# Tuning a minibinder against an XRE family transcriptional regulator

The target is a bacterial XRE family transcriptional regulator, possibly a single domain of it.

Target sequence: MTIDLHQWSEITPEGYLLLRKLLGSQGEVANLLGLTTATICLRERGKIQIKREAWLAIVALCREMLDEPNGGPEADQG

Starting binder, 89 residues: QESDIALIFRLIKRLFSGNKKKMRKFLKKIRKKVRKYGPDAAALFDEIVGEKFPDLDLDPPPPDDDDDDDDDFVDAFLNFFLRWFRRRR

Modelled complex:
């Protein structure tokens, strides 16, 4: 099980915040991950530990978002 | 290694797709902070942005500049970018 975000082998609250911001609001990400908004907020503020499984889950969500064919041939929709 | 940076820029492109004004504003804030860090990092950032967003102009646009952006988002990306940059050196 290899994660392509290689420079993020170090799990940090700042990295979690970045990925969460890229995915959407705290509430949207919490809903997608099956968590509470409070859990997301506490993780990215460094108030609770981000275990490896939590990190892998948000990374997997990021990859899932990129599998949608949004930027392909419709880049110019004027 | 470069795939990680490319992944993050793809996510940015997706996040702001349809709001080029917000994308420009976000990337301008990053560029400003990267330029303060050093010229090598700034050159690399500009190269990547030019490659990934070739039709995006980061020069100051006309007005209507809403203040008080998501600074922790900007800082989080900056930390990621600089960390990636330092590992390459």
């Amino acid at each position: 099980m290899t994660i392509d975000l290689h420079q993020w082998s170090e799990i940090t609250p700042e990295g979690y915040l970045l990925l969460r911001k890229l995915l959407g609001s705290q509430g949207e990400v919490a809903n997608l991950l099956g968590l509470t908004t409070a859990t997301i907020c506490l993780r990215e503020r460094g108030k609770i530990q981000i275990k490896r499984e939590a990190w892998l889950a948000i990374v997997a969500l990021c990859r899932e978002m990129l599998d949608e064919p949004n930027g392909g041939p419709e880049a110019d929709q004027g | 290694q470069e795939s990680d940076i490319a992944l993050i820029f793809r996510l940015i492109k997706r996040l702001f797709s349809g709001n080029k004004k917000k994308m420009r504003k976000f990337l301008k804030k990053i560029r400003k902070k990267v330029r303060k860090y050093g010229p090598d990092a700034a050159a690399l950032f500009d190269e990547i942005v030019g490659e990934k967003f070739p039709d995006l102009d980061l020069d100051p646009p006309p007005p209507d500049d809403d203040d008080d952006d998501d600074d922790d988002f900007v800082d989080a990306f900056l930390n990621f970018f600089l960390r990636w940059f330092r590992r390459r050196r």

The site is a largely helical patch, where target Trp8, Leu18, Leu22 and Leu66 offer a hydrophobic surface alongside charged Glu10 and Lys21. The starting binder meets it mainly through helices 1 and 4.

All structures and binding outcomes here come from computed models, not measurements. Each trial is compared with the parent sequence, the best design so far, and its substitutions are kept only if predicted binding improves. Residues belong to the binder unless assigned to the target.

## Trial 1

What does p.Leu15Val + p.Phe80Lys do?

Result: The pair is predicted to impair binding. In the parent sequence, Leu15 rests on target Leu22, and Phe80 on target Trp8 and Leu18. The variant cannot be placed reliably, but a shorter branch and a charged chain plausibly suit these hydrophobic partners less well.

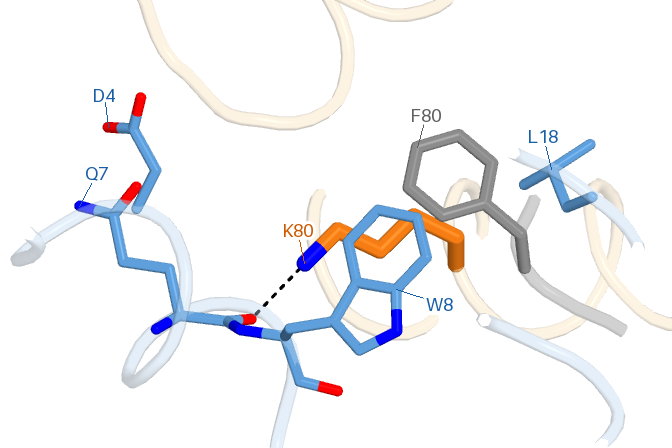
Close-up of p.Phe80Lys near target Trp8 and Leu18, with the old side chain gray, the new one orange and target residues blue. The close-ups each come from a single predicted structure, whose polar contacts are dashed; only those that persist from model to model count as bonds in the text.

## Trial 2

How does p.Leu15Trp + p.Phe80Val fare?

Result: Impaired binding is predicted, with no dependable binding geometry. Valine may be too short to span target Trp8 and Leu18 from helix 4, or tryptophan may crowd target Leu22.

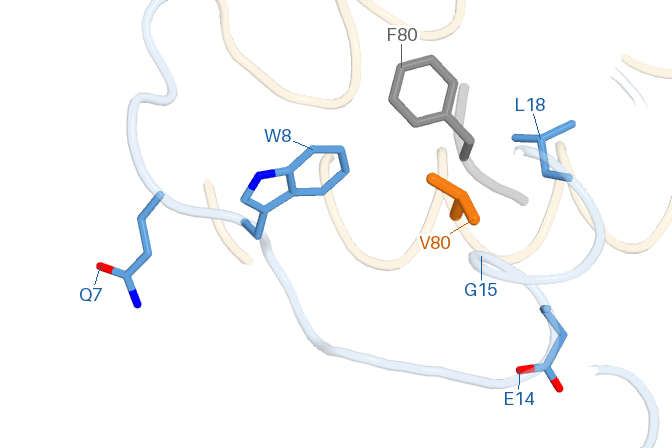
The p.Phe80Val substitution beside target Trp8, Glu14 and Leu18.

## Trial 3

What follows from p.Ile12Ala + p.Phe73Leu + p.Phe77Ala + p.Arg83Lys?

Result: This set is predicted to impair binding severely. Ile12, Phe73 and Phe77 together cover target Leu18 and Leu22, while Arg83 forms a salt bridge with target Glu10. No clear arrangement emerges, though shrinking three hydrophobic side chains probably leaves the leucines poorly covered.

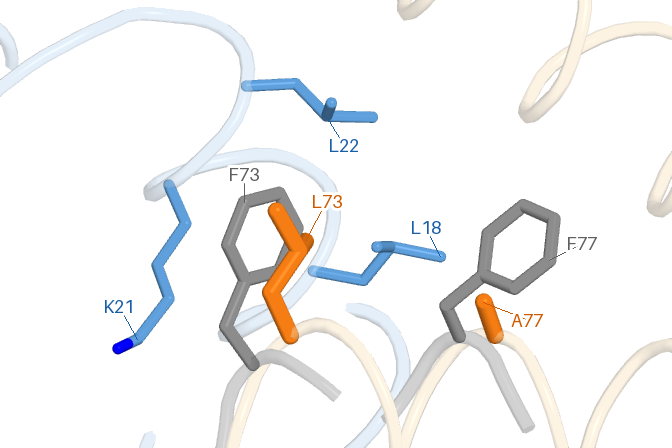
Substitutions p.Phe73Leu + p.Phe77Ala with target Leu18, Lys21 and Leu22.

## Trial 4

What is the effect of p.Arg10Lys + p.Arg14Glu + p.Asp70Glu + p.Phe73Leu?

Result: The prediction is impaired binding, and the docking is uncertain. In the parent sequence, Arg10 hydrogen-bonds to the backbone of target Leu66, Arg14 lies against target Met65 and Asn70, and Asp70 pairs with target Lys21. The charge reversal at 14 and the lost ring at 73 are both plausible causes.

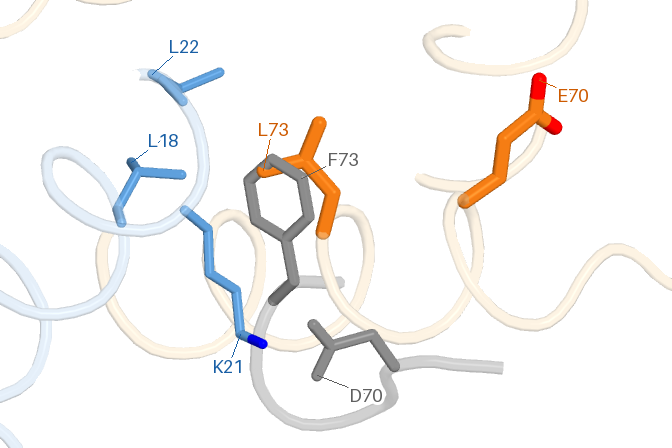
View of p.Phe73Leu + p.Asp70Glu around target Lys21 and Leu22.

## Trial 5

How does the binder respond to p.Ile8Val + p.Phe80Leu?

Result: These substitutions are predicted to impair binding, leaving no trustworthy model of the complex. Both original residues touch target Trp8, from different helices. The replacements remain hydrophobic but are smaller, so size may matter here.

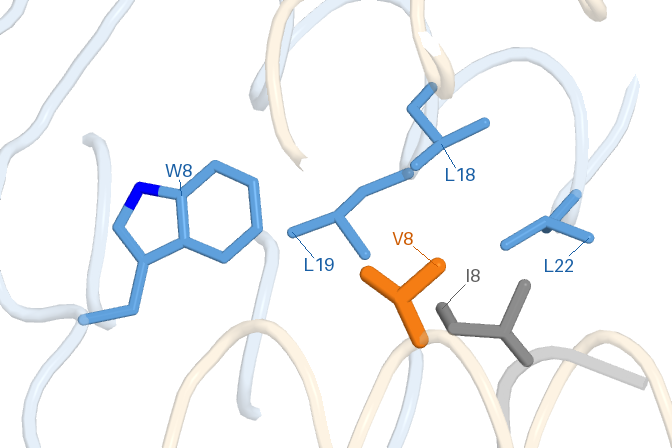
The p.Ile8Val substitution among target Trp8, Leu18, Leu19 and Leu22.

## Trial 6

What happens with p.Arg14Met + p.Arg83Lys?

Result: Predicted binding is impaired, and the binder's position is unresolved. Methionine removes the charge and hydrogen-bond donors next to target Met65 and Asn70. Lysine stays positive but may reach target Glu10 less easily than arginine.

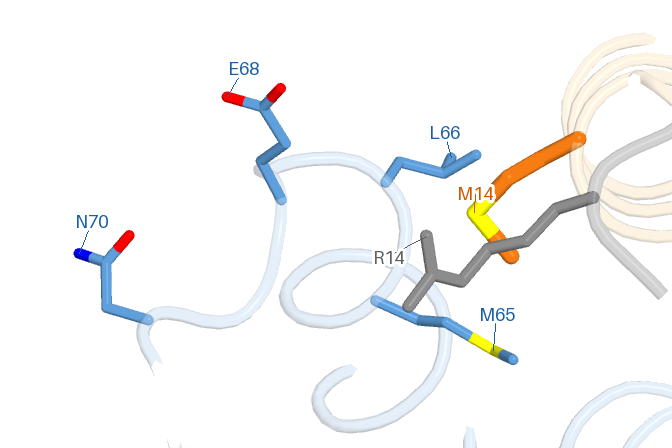
Close-up of p.Arg14Met with target Met65, Glu68 and Asn70.

## Trial 7

What does p.Leu11His + p.Arg14Ala change?

Result: The pair is predicted to impair binding. His11 keeps leucine's contacts with target Leu22, Cys62 and Leu66 and adds a hydrogen bond to the target Cys62 backbone. Ala14 gives up target Met65 and Asn70, only grazing target Leu66, which Leu7 no longer covers. New contacts, including a salt bridge from Arg10 to target Asp67, apparently do not offset these losses or the cost of a polar ring among leucines.

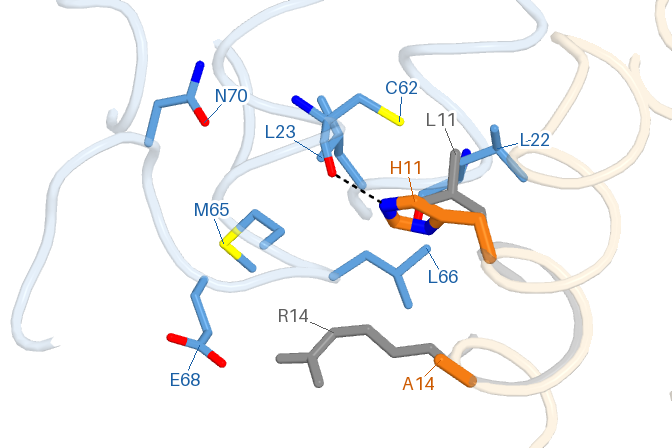
Substitutions p.Leu11His + p.Arg14Ala near target Leu22, Cys62 and Leu66.

## Trial 8

Where does p.Leu7Val + p.Leu11Tyr lead?

Result: Impaired binding is expected, with no reliable placement. Both helix 1 leucines normally touch target Leu66. Valine may fall short of it, while tyrosine may be too bulky or polar between target Leu22 and Cys62.

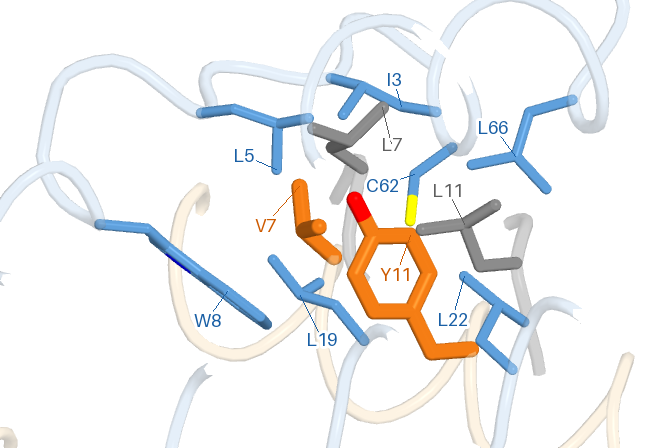
View of p.Leu7Val + p.Leu11Tyr with target Leu5, Leu22 and Leu66.

## Trial 9

How does p.Leu11Phe + p.Ile12Trp perform?

Result: The models predict greatly impaired binding and settle on no clear complex. Both positions adjoin target Leu22, where two aromatic side chains may simply not fit.

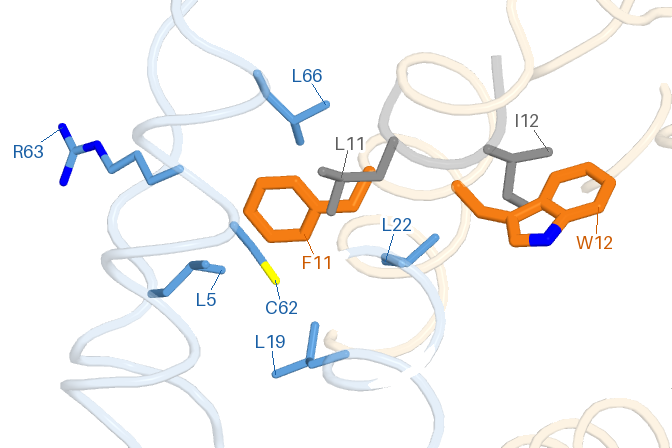
Substitutions p.Leu11Phe + p.Ile12Trp around target Leu22, Cys62 and Leu66.

## Trial 10

What comes of p.Ile5Val + p.Ile12Met + p.Leu15Glu + p.Asp72Glu?

Result: The combination is predicted to impair binding, and its geometry is doubtful. Ile5 has no lasting target contact, Ile12 and Leu15 touch target Leu22, and Asp72 pairs with target Lys21. A negative charge beside the target leucine is one possible cause.

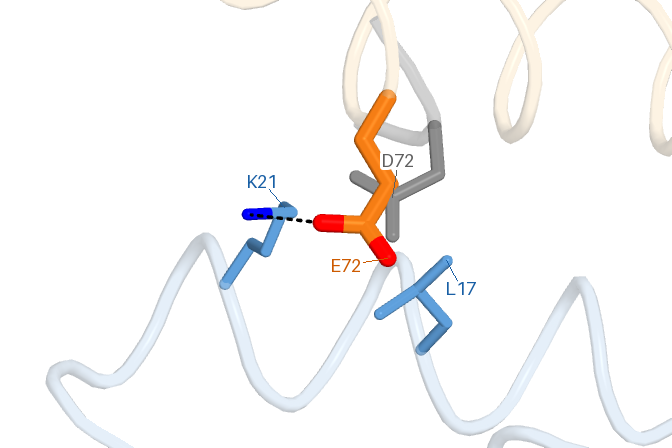
The p.Asp72Glu substitution beside target Leu17 and Lys21.

## Trial 11

What does p.Arg10Tyr + p.Leu11Asn + p.Phe73Tyr + p.Arg87Met do?

Result: Predicted binding is strongly impaired, with no credible docking. Asn11 and Tyr73 bring polar groups to positions facing target Leu22. The set also removes the arginines that hydrogen-bond to the target backbone at Leu66 and Gln7, so the cost may be shared.

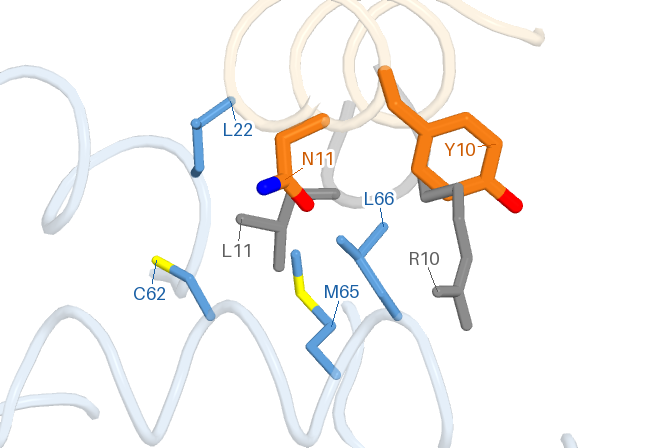
Close-up of p.Arg10Tyr + p.Leu11Asn with target Leu22, Cys62 and Leu66.

## Trial 12

How does p.Gln1Gly + p.Leu11Gln + p.Asp72Tyr + p.Arg83Lys fare?

Result: A large impairment of binding is predicted, and the interface cannot be modelled with confidence. Gln1 has no stable contact to lose. However, Gln11 puts an amide at a hydrophobic position, Tyr72 cannot form the salt bridge to target Lys21, and Lys83 may alter the one to target Glu10.

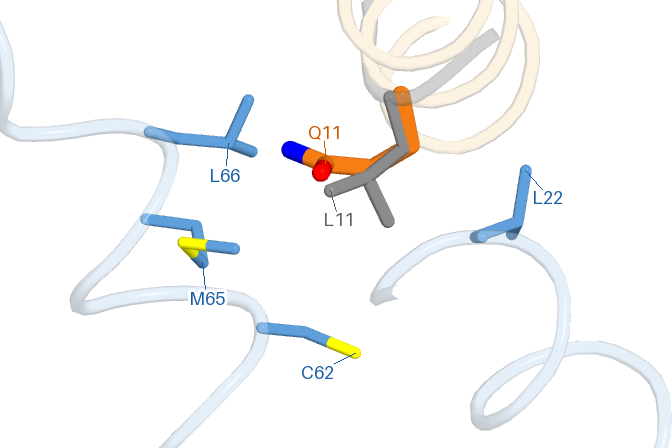
The p.Leu11Gln variant overlaid on the parent sequence's pose, near target Leu22, Cys62 and Leu66.

## Trial 13

What follows from p.Arg14Lys + p.Asp70Leu?

Result: This pair is predicted to impair binding. Lys14 hydrogen-bonds to the target backbone at Met65 and Glu68, but Leu70, in a loop, loses the salt bridge to target Lys21. The binder shifts: Ile8 gains target Leu18 and Leu19, while Asp72 leaves target Leu17. The lost charge pair may outweigh the gains.

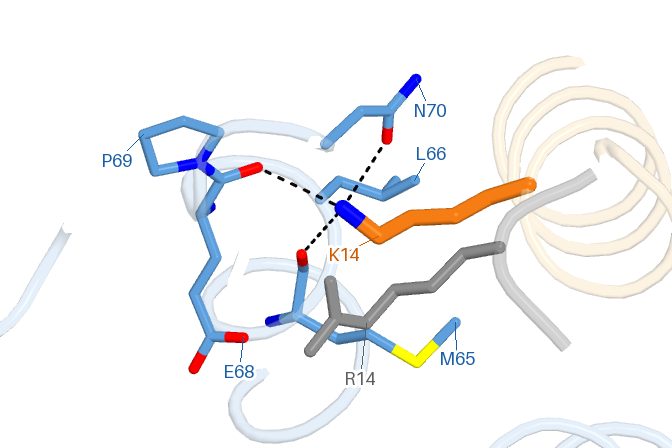
The p.Arg14Lys substitution near target Met65, Leu66 and Glu68.

## Trial 14

What is the effect of p.Ile5His + p.Asp72Trp?

Result: Binding is predicted to be heavily impaired, with no well-defined complex. Tryptophan replaces a small acid that touches target Leu17 and pairs with target Lys21. That seems the likelier cause, although His5 could disturb the binder's own fold.

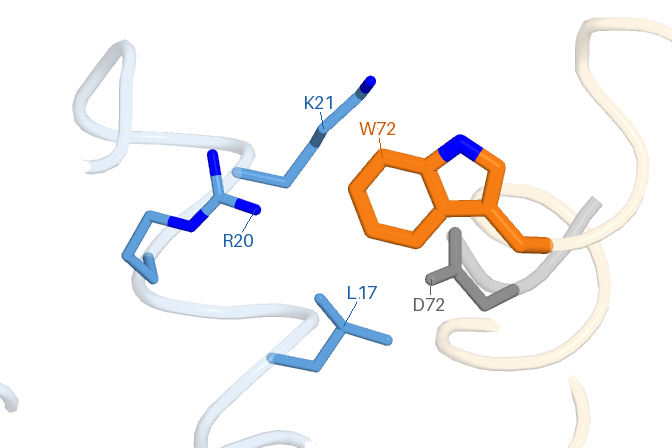
View of p.Asp72Trp with target Leu17, Arg20 and Lys21.

## Trial 15

What happens with p.Asp4Glu + p.Leu7Phe?

Result: The pair is predicted to improve binding and enters the parent sequence. Both original residues touch target Leu5. Glu4 instead lies against target Trp8 and hydrogen-bonds to its backbone, while Phe7 keeps target Leu66 and adds target Ile3, Trp8, Cys62 and Arg63. The ring seems to fill space that leucine leaves open, though neither substitution is tested alone. Ile8 also gains target Leu18, and Arg14 bonds to the target Glu68 backbone.

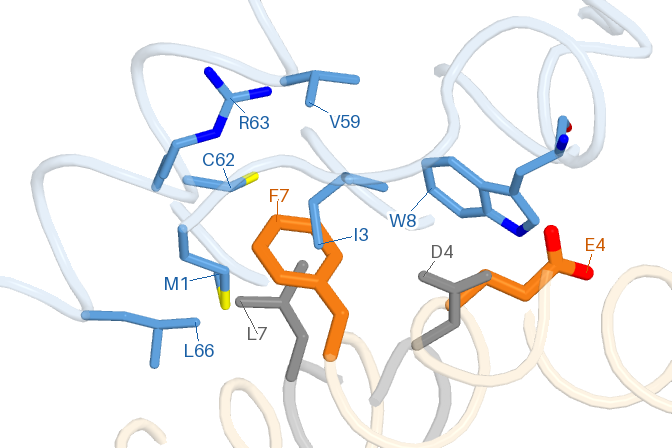
Substitutions p.Asp4Glu + p.Leu7Phe among target Ile3, Trp8, Cys62 and Leu66.

## Trial 16

What does p.Arg14Lys + p.Leu15Lys change?

Result: Improved binding is predicted, and both lysines are carried forward. Lys14 keeps arginine's hydrogen bond to the target Glu68 backbone, trades the one to target Met65 for one to target Asn70, and adds contact with target Leu66. Lys15 still rests on target Leu22 and now bonds to the target Lys21 backbone. Lysine plausibly suits these positions because its carbon chain packs while its tip donates hydrogen bonds. Trial 13 shows that Lys14 does not guarantee a predicted gain.

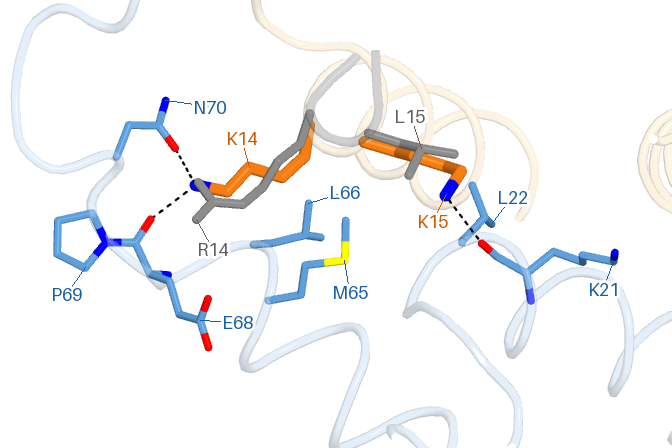
Close-up of p.Arg14Lys + p.Leu15Lys with target Lys21, Leu22, Glu68 and Asn70.

## Trial 17

How does p.Gln1Leu + p.Ile8Arg perform?

Result: Predicted binding is essentially unchanged, so the parent sequence stays. Position 1 only brushes the target either way. Arg8 makes just glancing contact with target Trp8 and Leu18, where isoleucine packs, and Ala76 loses target Leu17. A new hydrogen bond from Asn79 to target Glu14 may compensate.

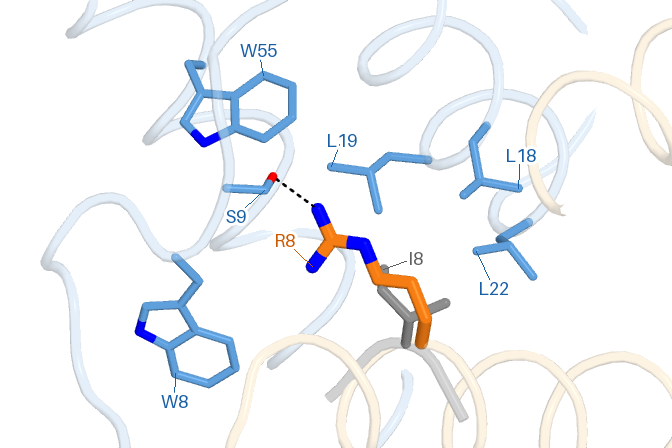
The p.Ile8Arg substitution near target Trp8, Leu18 and Trp55.

## Trial 18

What comes of p.Gln1Ser + p.Glu4Pro + p.Ser17Arg + p.Lys20Pro?

Result: The set is predicted to improve binding and is kept. Ser1 settles against target Asp4. Pro4 gives up glutamate's hydrogen bonds to the target backbone at Trp8 and Ser9, and sits against target Gln7 and Trp8. Arg17 skims the target loop around Gly72, while position 20 stays clear of the target. Proline may stiffen the start of helix 1, but the contacts do not clearly explain the gain.

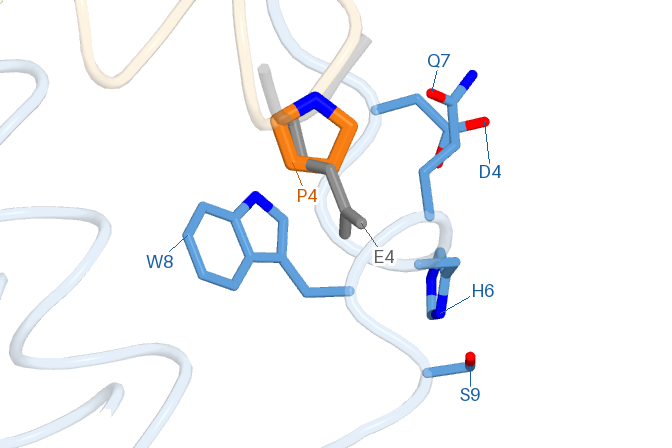
View of p.Glu4Pro with target Asp4, Gln7 and Trp8.

## The final design

The best design overall combines trials 15, 16 and 18. It is predicted to bind far better than the starting binder, with a confidently modelled interface.

Final sequence: SESPIAFIFRLIKKKFRGNPKKMRKFLKKIRKKVRKYGPDAAALFDEIVGEKFPDLDLDPPPPDDDDDDDDDFVDAFLNFFLRWFRRRR

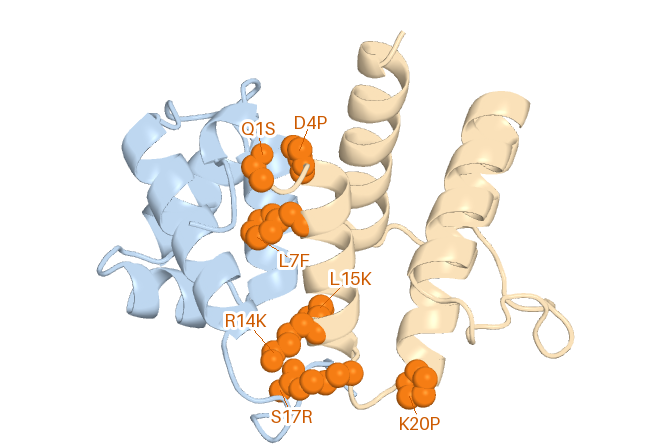
The final complex, with the target pale blue, the binder pale orange and side chains that differ from the start as orange spheres.

## What this target wants

The predictions favor a hydrophobic center built from helices 1 and 4. Phe7 reaches across target Ile3, Trp8 and Leu66, and Leu11 fits against target Leu22, Cys62 and Leu66. Phe73, Phe77 and Phe80 cover target Leu18 and, between them, its neighbors. Ile8 contributes too, though its position appears more tolerant.

At the margins, the models favor Pro4 against target Trp8, lysines at 14 and 15 that both pack and donate hydrogen bonds, and Arg83 opposite target Glu10.

They argue against polar or aromatic replacements for Leu11, smaller side chains in place of the helix 4 phenylalanines, and acidic or nonpolar residues at 14. Variants lacking Asp70 or Asp72 also fare worse, although neither is a steady contact in the final model. Because every trial combines substitutions, these preferences are inferences from patterns, and actual binding remains untested.